# Designing a minibinder for an AraC family ligand binding domain

The target is an AraC family ligand binding domain-containing protein from Streptomyces chrestomyceticus.

Target sequence, possibly a single domain: MTTADGWVRYWRDGDRPVEAMHAHFFDHVYPPHSHHSYSFAITDAGAQSFHCRGGTHTSGAGMVMAFNPAEVHDGWPAADLGYRYRIMHIGPSVVSDMISDATEGRTGALPLFPDTPY

Starting binder: MIPVPIILFVLYKKKGNAFKAAIITAPAPGIASVLSAMMDLAMSDEEITEEDEKEVEEKILKVYEELRKKGNYELIKKRRGNRKIILIRRVKKR

In silico complex, binder last:
Amino acid sequence: MTTADGWVRYWRDGDRPVEAMHAHFFDHVYPPHSHHSYSFAITDAGAQSFHCRGGTHTSGAGMVMAFNPAEVHDGWPAADLGYRYRIMHIGPSVVSDMISDATEGRTGALPLFPDTPY
Amino acid sequence: MIPVPIILFVLYKKKGNAFKAAIITAPAPGIASVLSAMMDLAMSDEEITEEDEKEVEEKILKVYEELRKKGNYELIKKRRGNRKIILIRRVKKR
């Protein structure tokens, strides 16, 4: 367990490109960045603001953030207590495999999630 | 009115440190509750039980029922080996 500056817990799948993080940050600022994965997060407490797709958004408690592969985004605290959240990064190959399994082998384009946050 | 939502729920029953669940979500009533439940399962050290599976499925079905009020969606359930897959997607009109 980390101290008053915040805390982070990580999980990684050994076989597939899936990972997760549960964190609380008081003052942490993410510079603009992107991932090769889809990213889905839920804000548990506080709030995080971010730029994405030419807009500025705020994810407060109970809201979901979604980022498509290669989507540039950042993040900064938007509440006095910072922000606490859980995030999962899911590799495009995992998403493609799951859709193929569910649709009996149809290989459609990878999905694009148009909204964030919600 | 709506982006095409994709909700995927994958349950992995695997020994060791493998994640037990993976989720793809989109805007829908109740989706935060589904996402929260799934992330709790994914970050747990314990094996996913049949009760855990049923609880998450019930939440997903609730989301599906709400989505049907707003558009044409289908729900697809598959079990592939040690994986259970639930997909909700918008049905396109041809």

All structures and outcomes here are computed predictions, and none has been tested by experiment.

## Round 1: F19Y

Problem: Suppose F19Y is present. Does the binder become a poorer binder of the target?

Solution: No, it is predicted to be about as good as before. The binder's loop residue Phe19 lies against the target's Asp13, Val18 and Ala20, with a backbone hydrogen bond to Asp13. Tyrosine keeps all but the Ala20 contact, and its hydroxyl finds no steady partner. Phe19 stays.

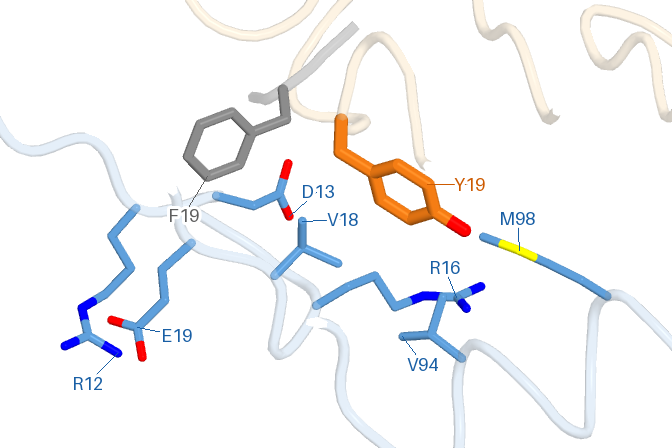
F19Y near the target's Asp13 and Val18, with the old side chain gray, the new one orange and target residues blue. These views use one predicted model apiece and draw its polar contacts as dashes; some don't hold up in repeat predictions, and the text doesn't count them.

## Round 2: M39Q

Problem: Compare the M39Q variant with the best design so far. Which binds more tightly?

Solution: The best design so far, by prediction. Met39, in the binder's first helix, rests on the target's strand residues Arg86, Ile87 and Met88. Glutamine trades Ile87 for Ala20 and a hydrogen bond to the target's Met21 backbone, while the binder's Met43 loses its backbone hydrogen bond to Trp11. A polar amide probably suits this spot less than a hydrophobic chain. Met39 stays.

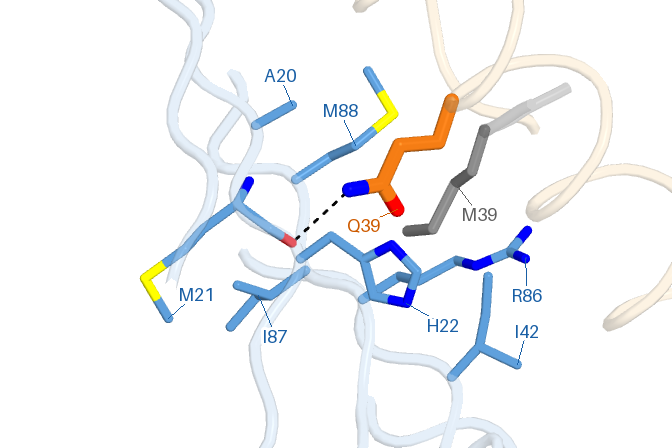
M39Q with the target's Ala20, Met21, Arg86, Ile87 and Met88.

## Round 3: I24M

Problem: True or false: with I24M, the binder no longer binds as well as the best design so far.

Solution: False; it is expected to bind just as well. Ile24, on the binder's second strand, meets the target's hydrophobic Phe40, Val95 and Phe113. Methionine keeps these and reaches Pro111, though the binder's Met43 loses hold of the target's Trp11. Either hydrophobic side chain seems acceptable, and Ile24 is retained.

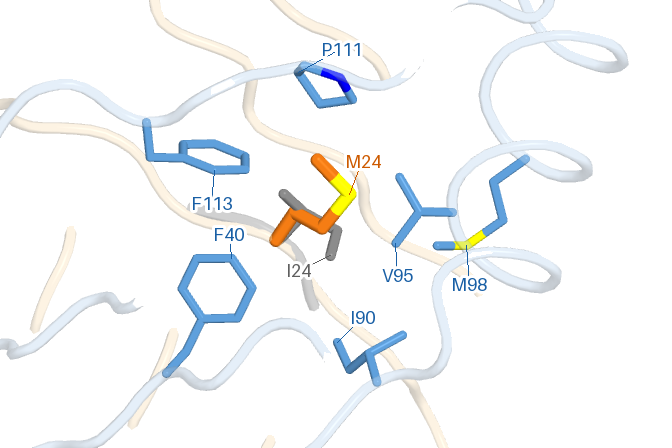
I24M among the target's Phe40, Val95, Pro111 and Phe113.

## Round 4: T25V

Problem: With T25V in place, would this be a poorer binder?

Solution: No, it is predicted to be a better one. Thr25, on the binder's second strand, makes a backbone hydrogen bond to the target's Tyr118. Valine preserves it and adds contact with the target's Phe40. It has threonine's shape with a methyl replacing the hydroxyl, which probably suits an aromatic neighbour. The binder's Asp45 also gains a salt bridge to the target's Arg9. T25V is carried forward.

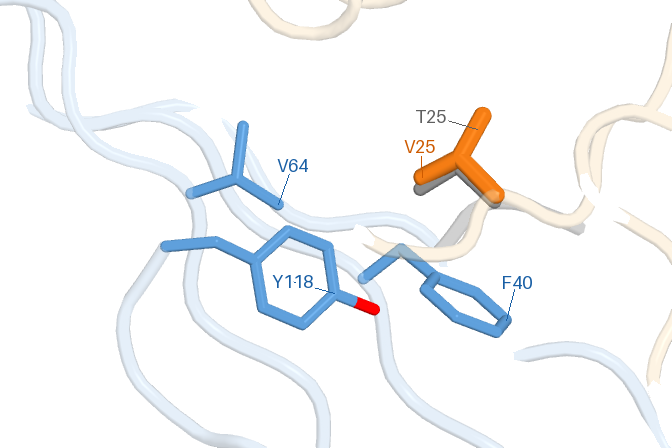
T25V beside the target's Phe40, Val64 and Tyr118.

## Round 5: A22F

Problem: Which holds the target more tightly, the A22F variant or the best design so far?

Solution: Neither; they look equivalent in the prediction. Ala22, on the binder's second strand, touches only the target's Met98. Phenylalanine also reaches Val18, Met88, Ile90 and Val94, but the binder's Lys78 and Ile85 lose the target's Ala102. The contacts do not settle why the extra hydrophobic packing brings no gain. Ala22 stays.

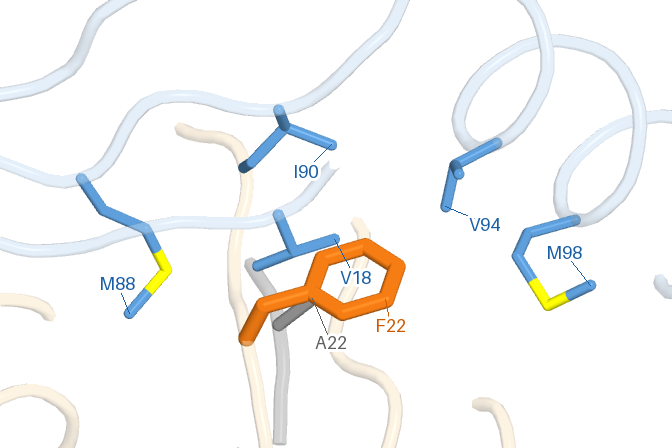
A22F with the target's Val18, Met88, Ile90, Val94 and Met98.

## Round 6: P5S

Problem: True or false: P5S leaves the binder weaker than the best design so far.

Solution: False; modelled binding is about the same. Pro5, in the binder's opening loop, leans on the target's Pro111, whereas the small, polar serine makes no lasting contact. That proline pairing appears dispensable. The change is not kept.

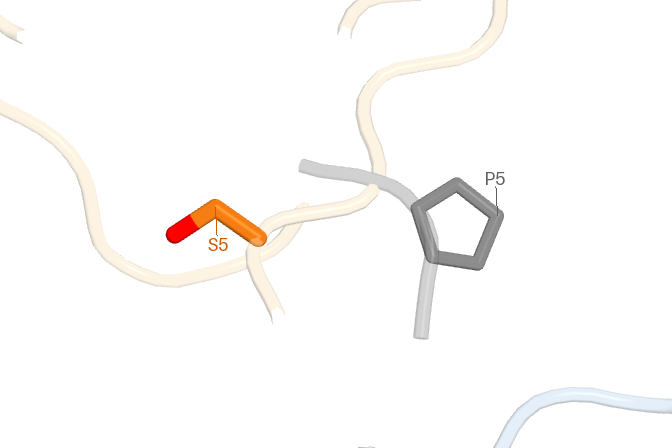
P5S with the old binder laid onto the new pose, and no target residue near enough to draw.

## Round 7: P27V

Problem: Suppose the binder carries P27V. Does it bind more poorly?

Solution: Yes, far more poorly, according to the prediction. Pro27, in the loop after the binder's second strand, sits against the target's Asp115 and Tyr118. Valine holds neither, and the binder's Ile24 loses the target's Val95 and Phe113. Proline restricts the backbone, so it may position both this loop and the preceding strand. Pro27 stays.

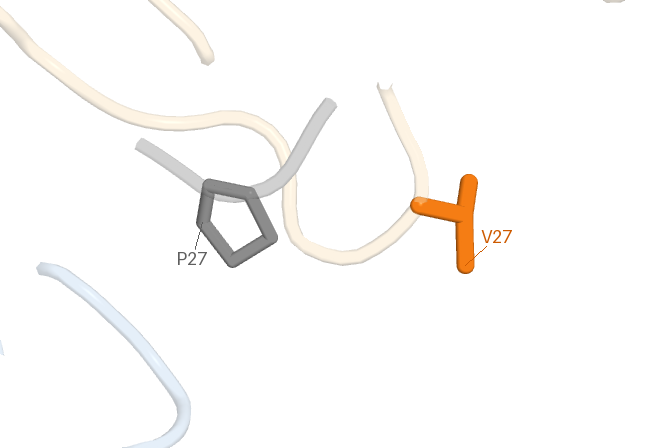
P27V with the old binder overlaid on the new pose, and no target residue within drawing range.

## Round 8: A22W

Problem: Compare the A22W variant with the best design so far. Which binds more tightly?

Solution: The A22W variant, by prediction. Where the binder's Ala22 meets only the target's Met98, tryptophan spans Val18, Ile90, Val94, Val95 and Met98. Unlike phenylalanine, it reaches Val95, and the binder's Lys78 keeps its contact with the target's Ala102. The larger ring may fit this hydrophobic hollow better. A22W is carried forward.

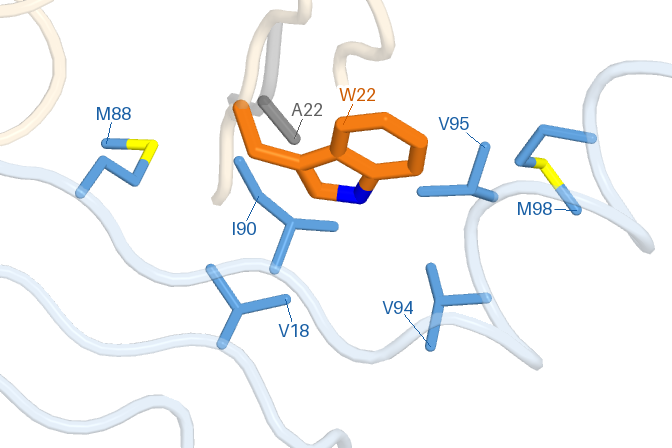
A22W among the target's Val18, Ile90, Val94, Val95 and Met98.

## Round 9: W22A, V25T and M38F

Problem: True or false: with W22A, V25T and M38F, the binder falls short of the best design so far.

Solution: True, it is expected to bind far less well. The binder's position 22 shrinks back to touching only the target's Met98. Thr25 hydrogen bonds to the target's Tyr118 but gives up Phe40. In the binder's first helix, Phe38 meets the target's Met88, as Met38 does. Undoing both earlier gains is a likely cause, though the effect of Phe38 cannot be separated. None is kept.

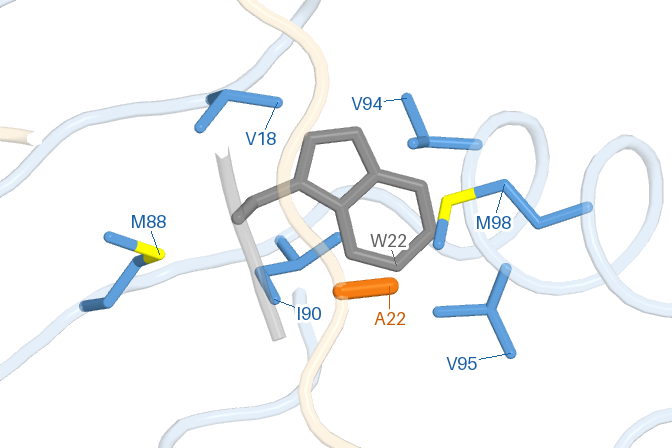
W22A with the target's Val18, Ile90, Val94, Val95 and Met98.

## Round 10: M39L

Problem: Would M39L make this a poorer binder of the target?

Solution: No, predicted binding is about level. Leucine at the binder's position 39 keeps methionine's contacts with the target's Arg86 and Met88 and drops Ile87. Glutamine also drops Ile87 but fares worse, which suggests that hydrophobic character matters more than that particular contact. Met39 remains.

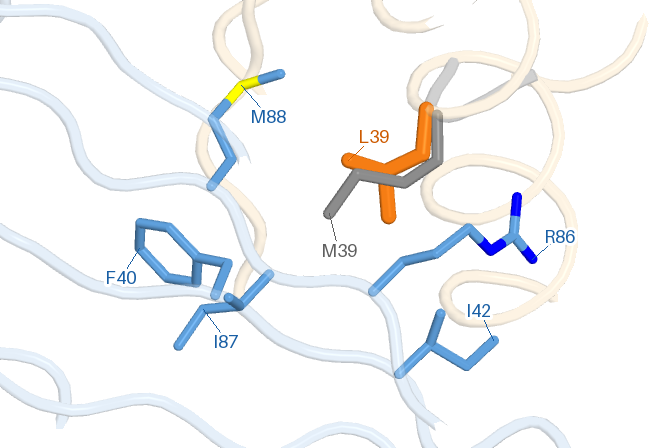
M39L beside the target's Arg86, Ile87 and Met88.

## Round 11: P27S

Problem: Between the P27S variant and the best design so far, which binds more tightly?

Solution: The best design so far is predicted to. Serine keeps Pro27's contact with the target's Tyr118 but loses Asp115, and the binder's Trp22 slips off the target's Val18 and Val95. As with valine, the disturbance reaches the preceding strand, consistent with a shaping role for proline. Pro27 stays.

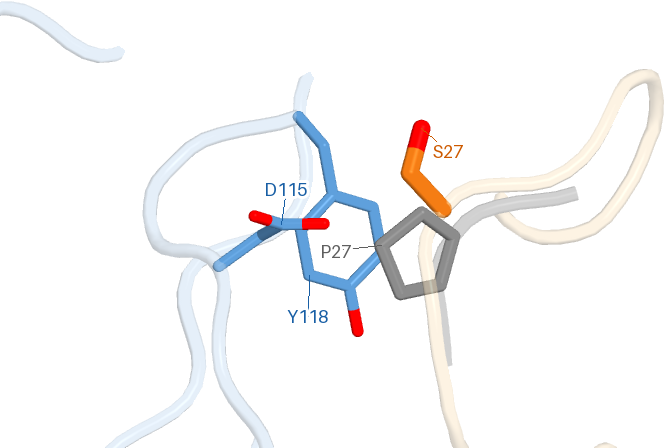
P27S near the target's Asp115 and Tyr118.

## Round 12: P5I, F19P and I24V

Problem: True or false: with P5I, F19P and I24V, the binder no longer binds as well as the best design so far.

Solution: False; it is now predicted to bind better. The binder's Ile5 keeps the target's Pro111 and adds the hydrophobic Ile99. Phe19 has no steady contact in the design being changed, whereas Pro19 nestles against the target's Trp11, Arg12, Glu19 and Met88, perhaps stiffening its loop. The binder's shorter Val24 keeps the target's Phe40 and Phe113 but loses Val95. No single change can be credited, and all three are carried forward.

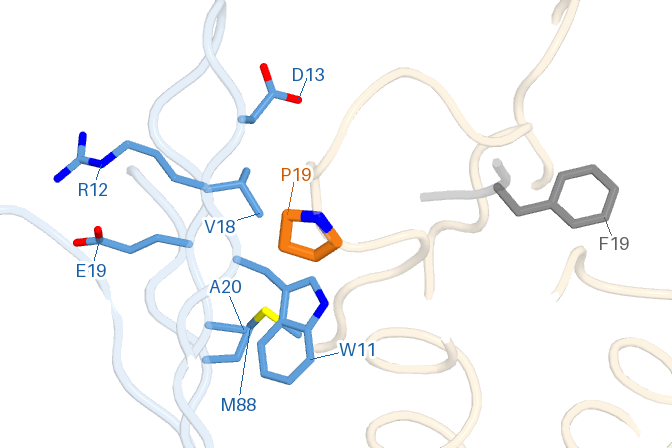
F19P near the target's Trp11, Arg12, Glu19 and Met88, with the old binder laid onto the new pose.

## Round 13: P3N

Problem: Suppose P3N is added. Does the binder become poorer?

Solution: No, it is computed to be about as good. Pro3, in the binder's opening loop, touches the target's Pro114. Asparagine keeps that contact and adds Phe113 without forming a hydrogen bond. This position seems to tolerate a polar residue. Pro3 is retained.

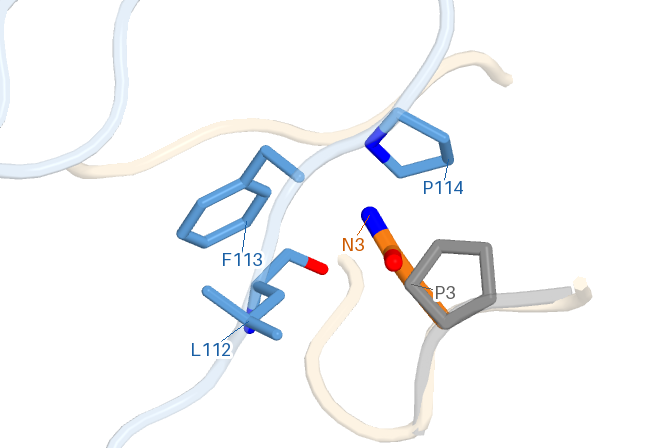
P3N beside the target's Leu112, Phe113 and Pro114.

## Round 14: V25F

Problem: Compare the V25F variant with the best design so far. Which grips the target more tightly?

Solution: The best design so far, by a wide predicted margin. Phenylalanine keeps Val25's contact with the target's Phe40 and also presses on Val64 and Tyr118, but the backbone hydrogen bond to Tyr118 disappears. The bulky ring probably pushes the binder's strand out of position, a cost that added packing cannot repay. Val25 stays.

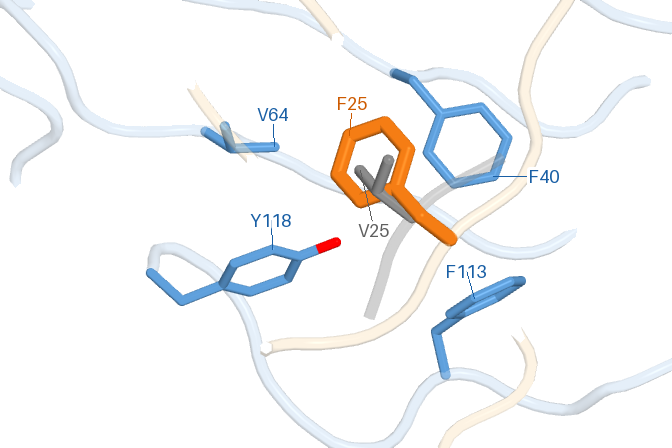
V25F among the target's Phe40, Val64, Phe113 and Tyr118.

## Round 15: P3N, W22L and I85T

Problem: True or false: P3N, W22L and I85T together weaken the binder.

Solution: False; it is expected to bind about as well. The binder's Asn3 lets go of the target's Pro114. Leu22 keeps only the target's Val18 and Met88, losing Ile90, Val94, Val95 and Met98. On the binder's fourth strand, Thr85 gives up the target's Met98 and Asp101 and just grazes Ala102. New contacts from the binder's Val4 and Ile7 to the target's Ile99 may compensate, but the level result is not fully explained. None is kept.

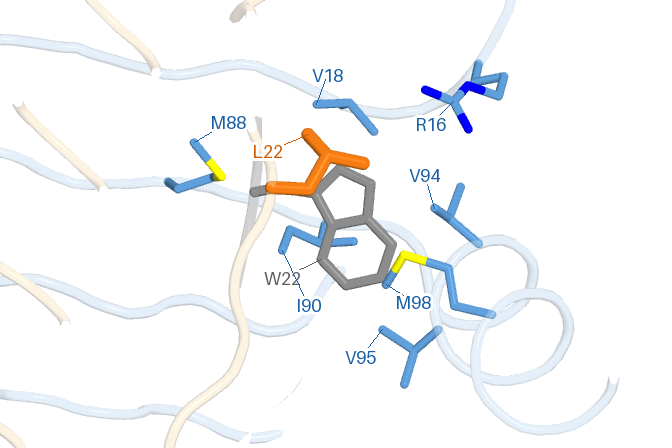
W22L with the target's Val18, Met88, Ile90, Val94, Val95 and Met98.

## Round 16: P3N, W22L and M39L

Problem: Suppose P3N, W22L and M39L are present. Is this a poorer binder?

Solution: No, predicted binding is again much the same. The binder's Asn3 loses the target's Pro114, which the binder's Ile2 picks up. Leu22 holds the target's Val18, Met88 and Met98, and Leu39 holds Arg86 and Met88 without Ile87. Tryptophan's full reach therefore seems unnecessary in this combination. The best design so far is unchanged.

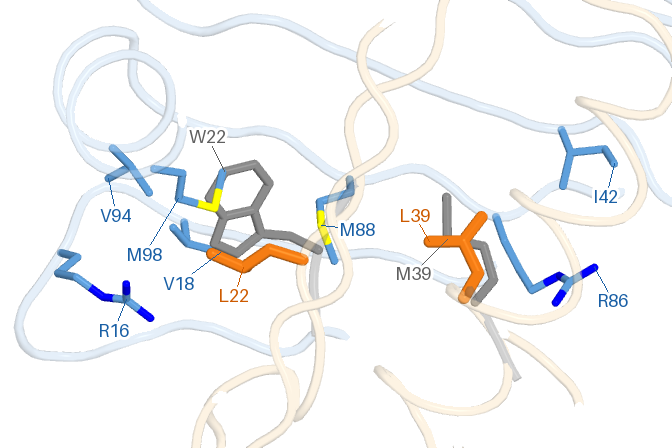
W22L and M39L with the target's Val18, Arg86, Met88 and Met98.

## Round 17: I5W, P19W and M43Y

Problem: Which binds more tightly, the variant with I5W, P19W and M43Y or the best design so far?

Solution: The best design so far, and by a large margin in the prediction. The binder's Trp5 meets the target's Ile99 and Pro111, as Ile5 does. Trp19 loses all of Pro19's contacts and only brushes the target's Arg16. In the binder's first helix, Tyr43 keeps Met43's partners, the target's Trp11 and Arg86, adds Ala20, Met21 and His22, and hydrogen bonds to the Met21 and Ile87 backbone. Lost loop packing may outweigh these gains, but no change is isolated. None is kept.

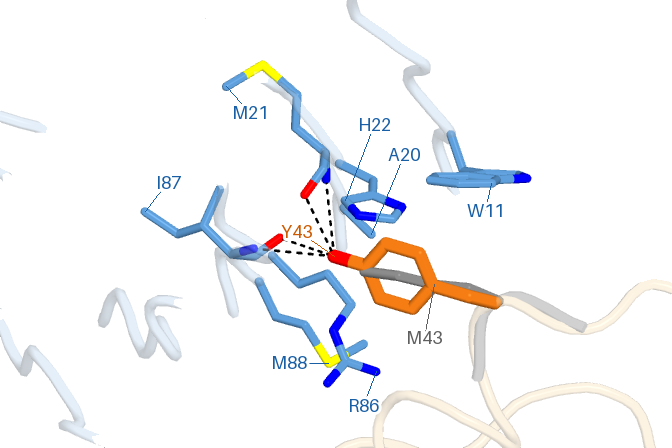
M43Y among the target's Trp11, Ala20, Met21, His22, Arg86 and Ile87.

## The resulting design

The best design overall carries P5I, F19P, A22W, I24V and T25V. It is predicted to bind far better than the starting binder, with a confidently modelled interface.

Its sequence: MIPVIIILFVLYKKKGNAPKAWIVVAPAPGIASVLSAMMDLAMSDEEITEEDEKEVEEKILKVYEELRKKGNYELIKKRRGNRKIILIRRVKKR

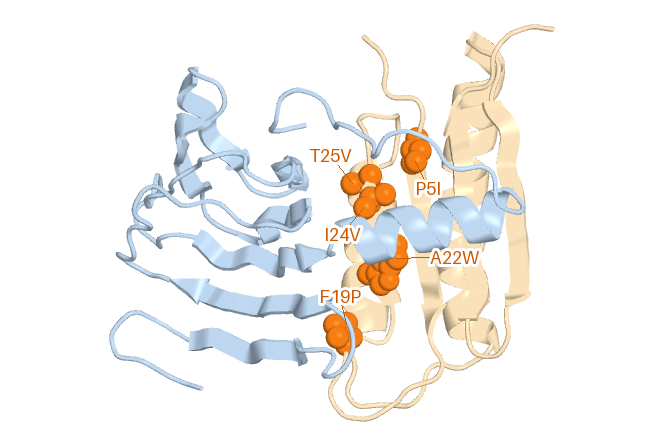
The whole complex, with the target pale blue, the binder pale orange and side chains that differ from the start as orange spheres.

## What this target wants from a binder

The predictions favor hydrophobic side chains of the right size along the binder's second strand. At position 22, tryptophan covers the hollow around the target's Val18, Ile90, Val95 and Met98, though leucine holds level in the combinations tried. Position 24 accepts isoleucine, methionine or, alongside other changes, valine against the target's Phe40 and Phe113. Position 25 does best with valine, which meets the target's Phe40 while preserving the backbone hydrogen bond to Tyr118.

They also favor proline at binder position 27, and methionine or leucine at 39 against the target's Arg86 and Met88. Ile5 and Pro19 are supported only as a group with Val24. Around this core, the modelled salt bridges pair the binder's Asp40 and Asp45 with the target's Arg86 and Arg9, and the binder's Lys78, Arg80 and Arg83 with the target's Glu104 and Asp101, although no round changes these residues.

The predictions argue against replacing the binder's Pro27, placing glutamine at 39 or phenylalanine at 25, and introducing large aromatics at 5, 19 and 43 together. Extra contacts are no guarantee of tighter predicted binding, especially when they displace a backbone hydrogen bond.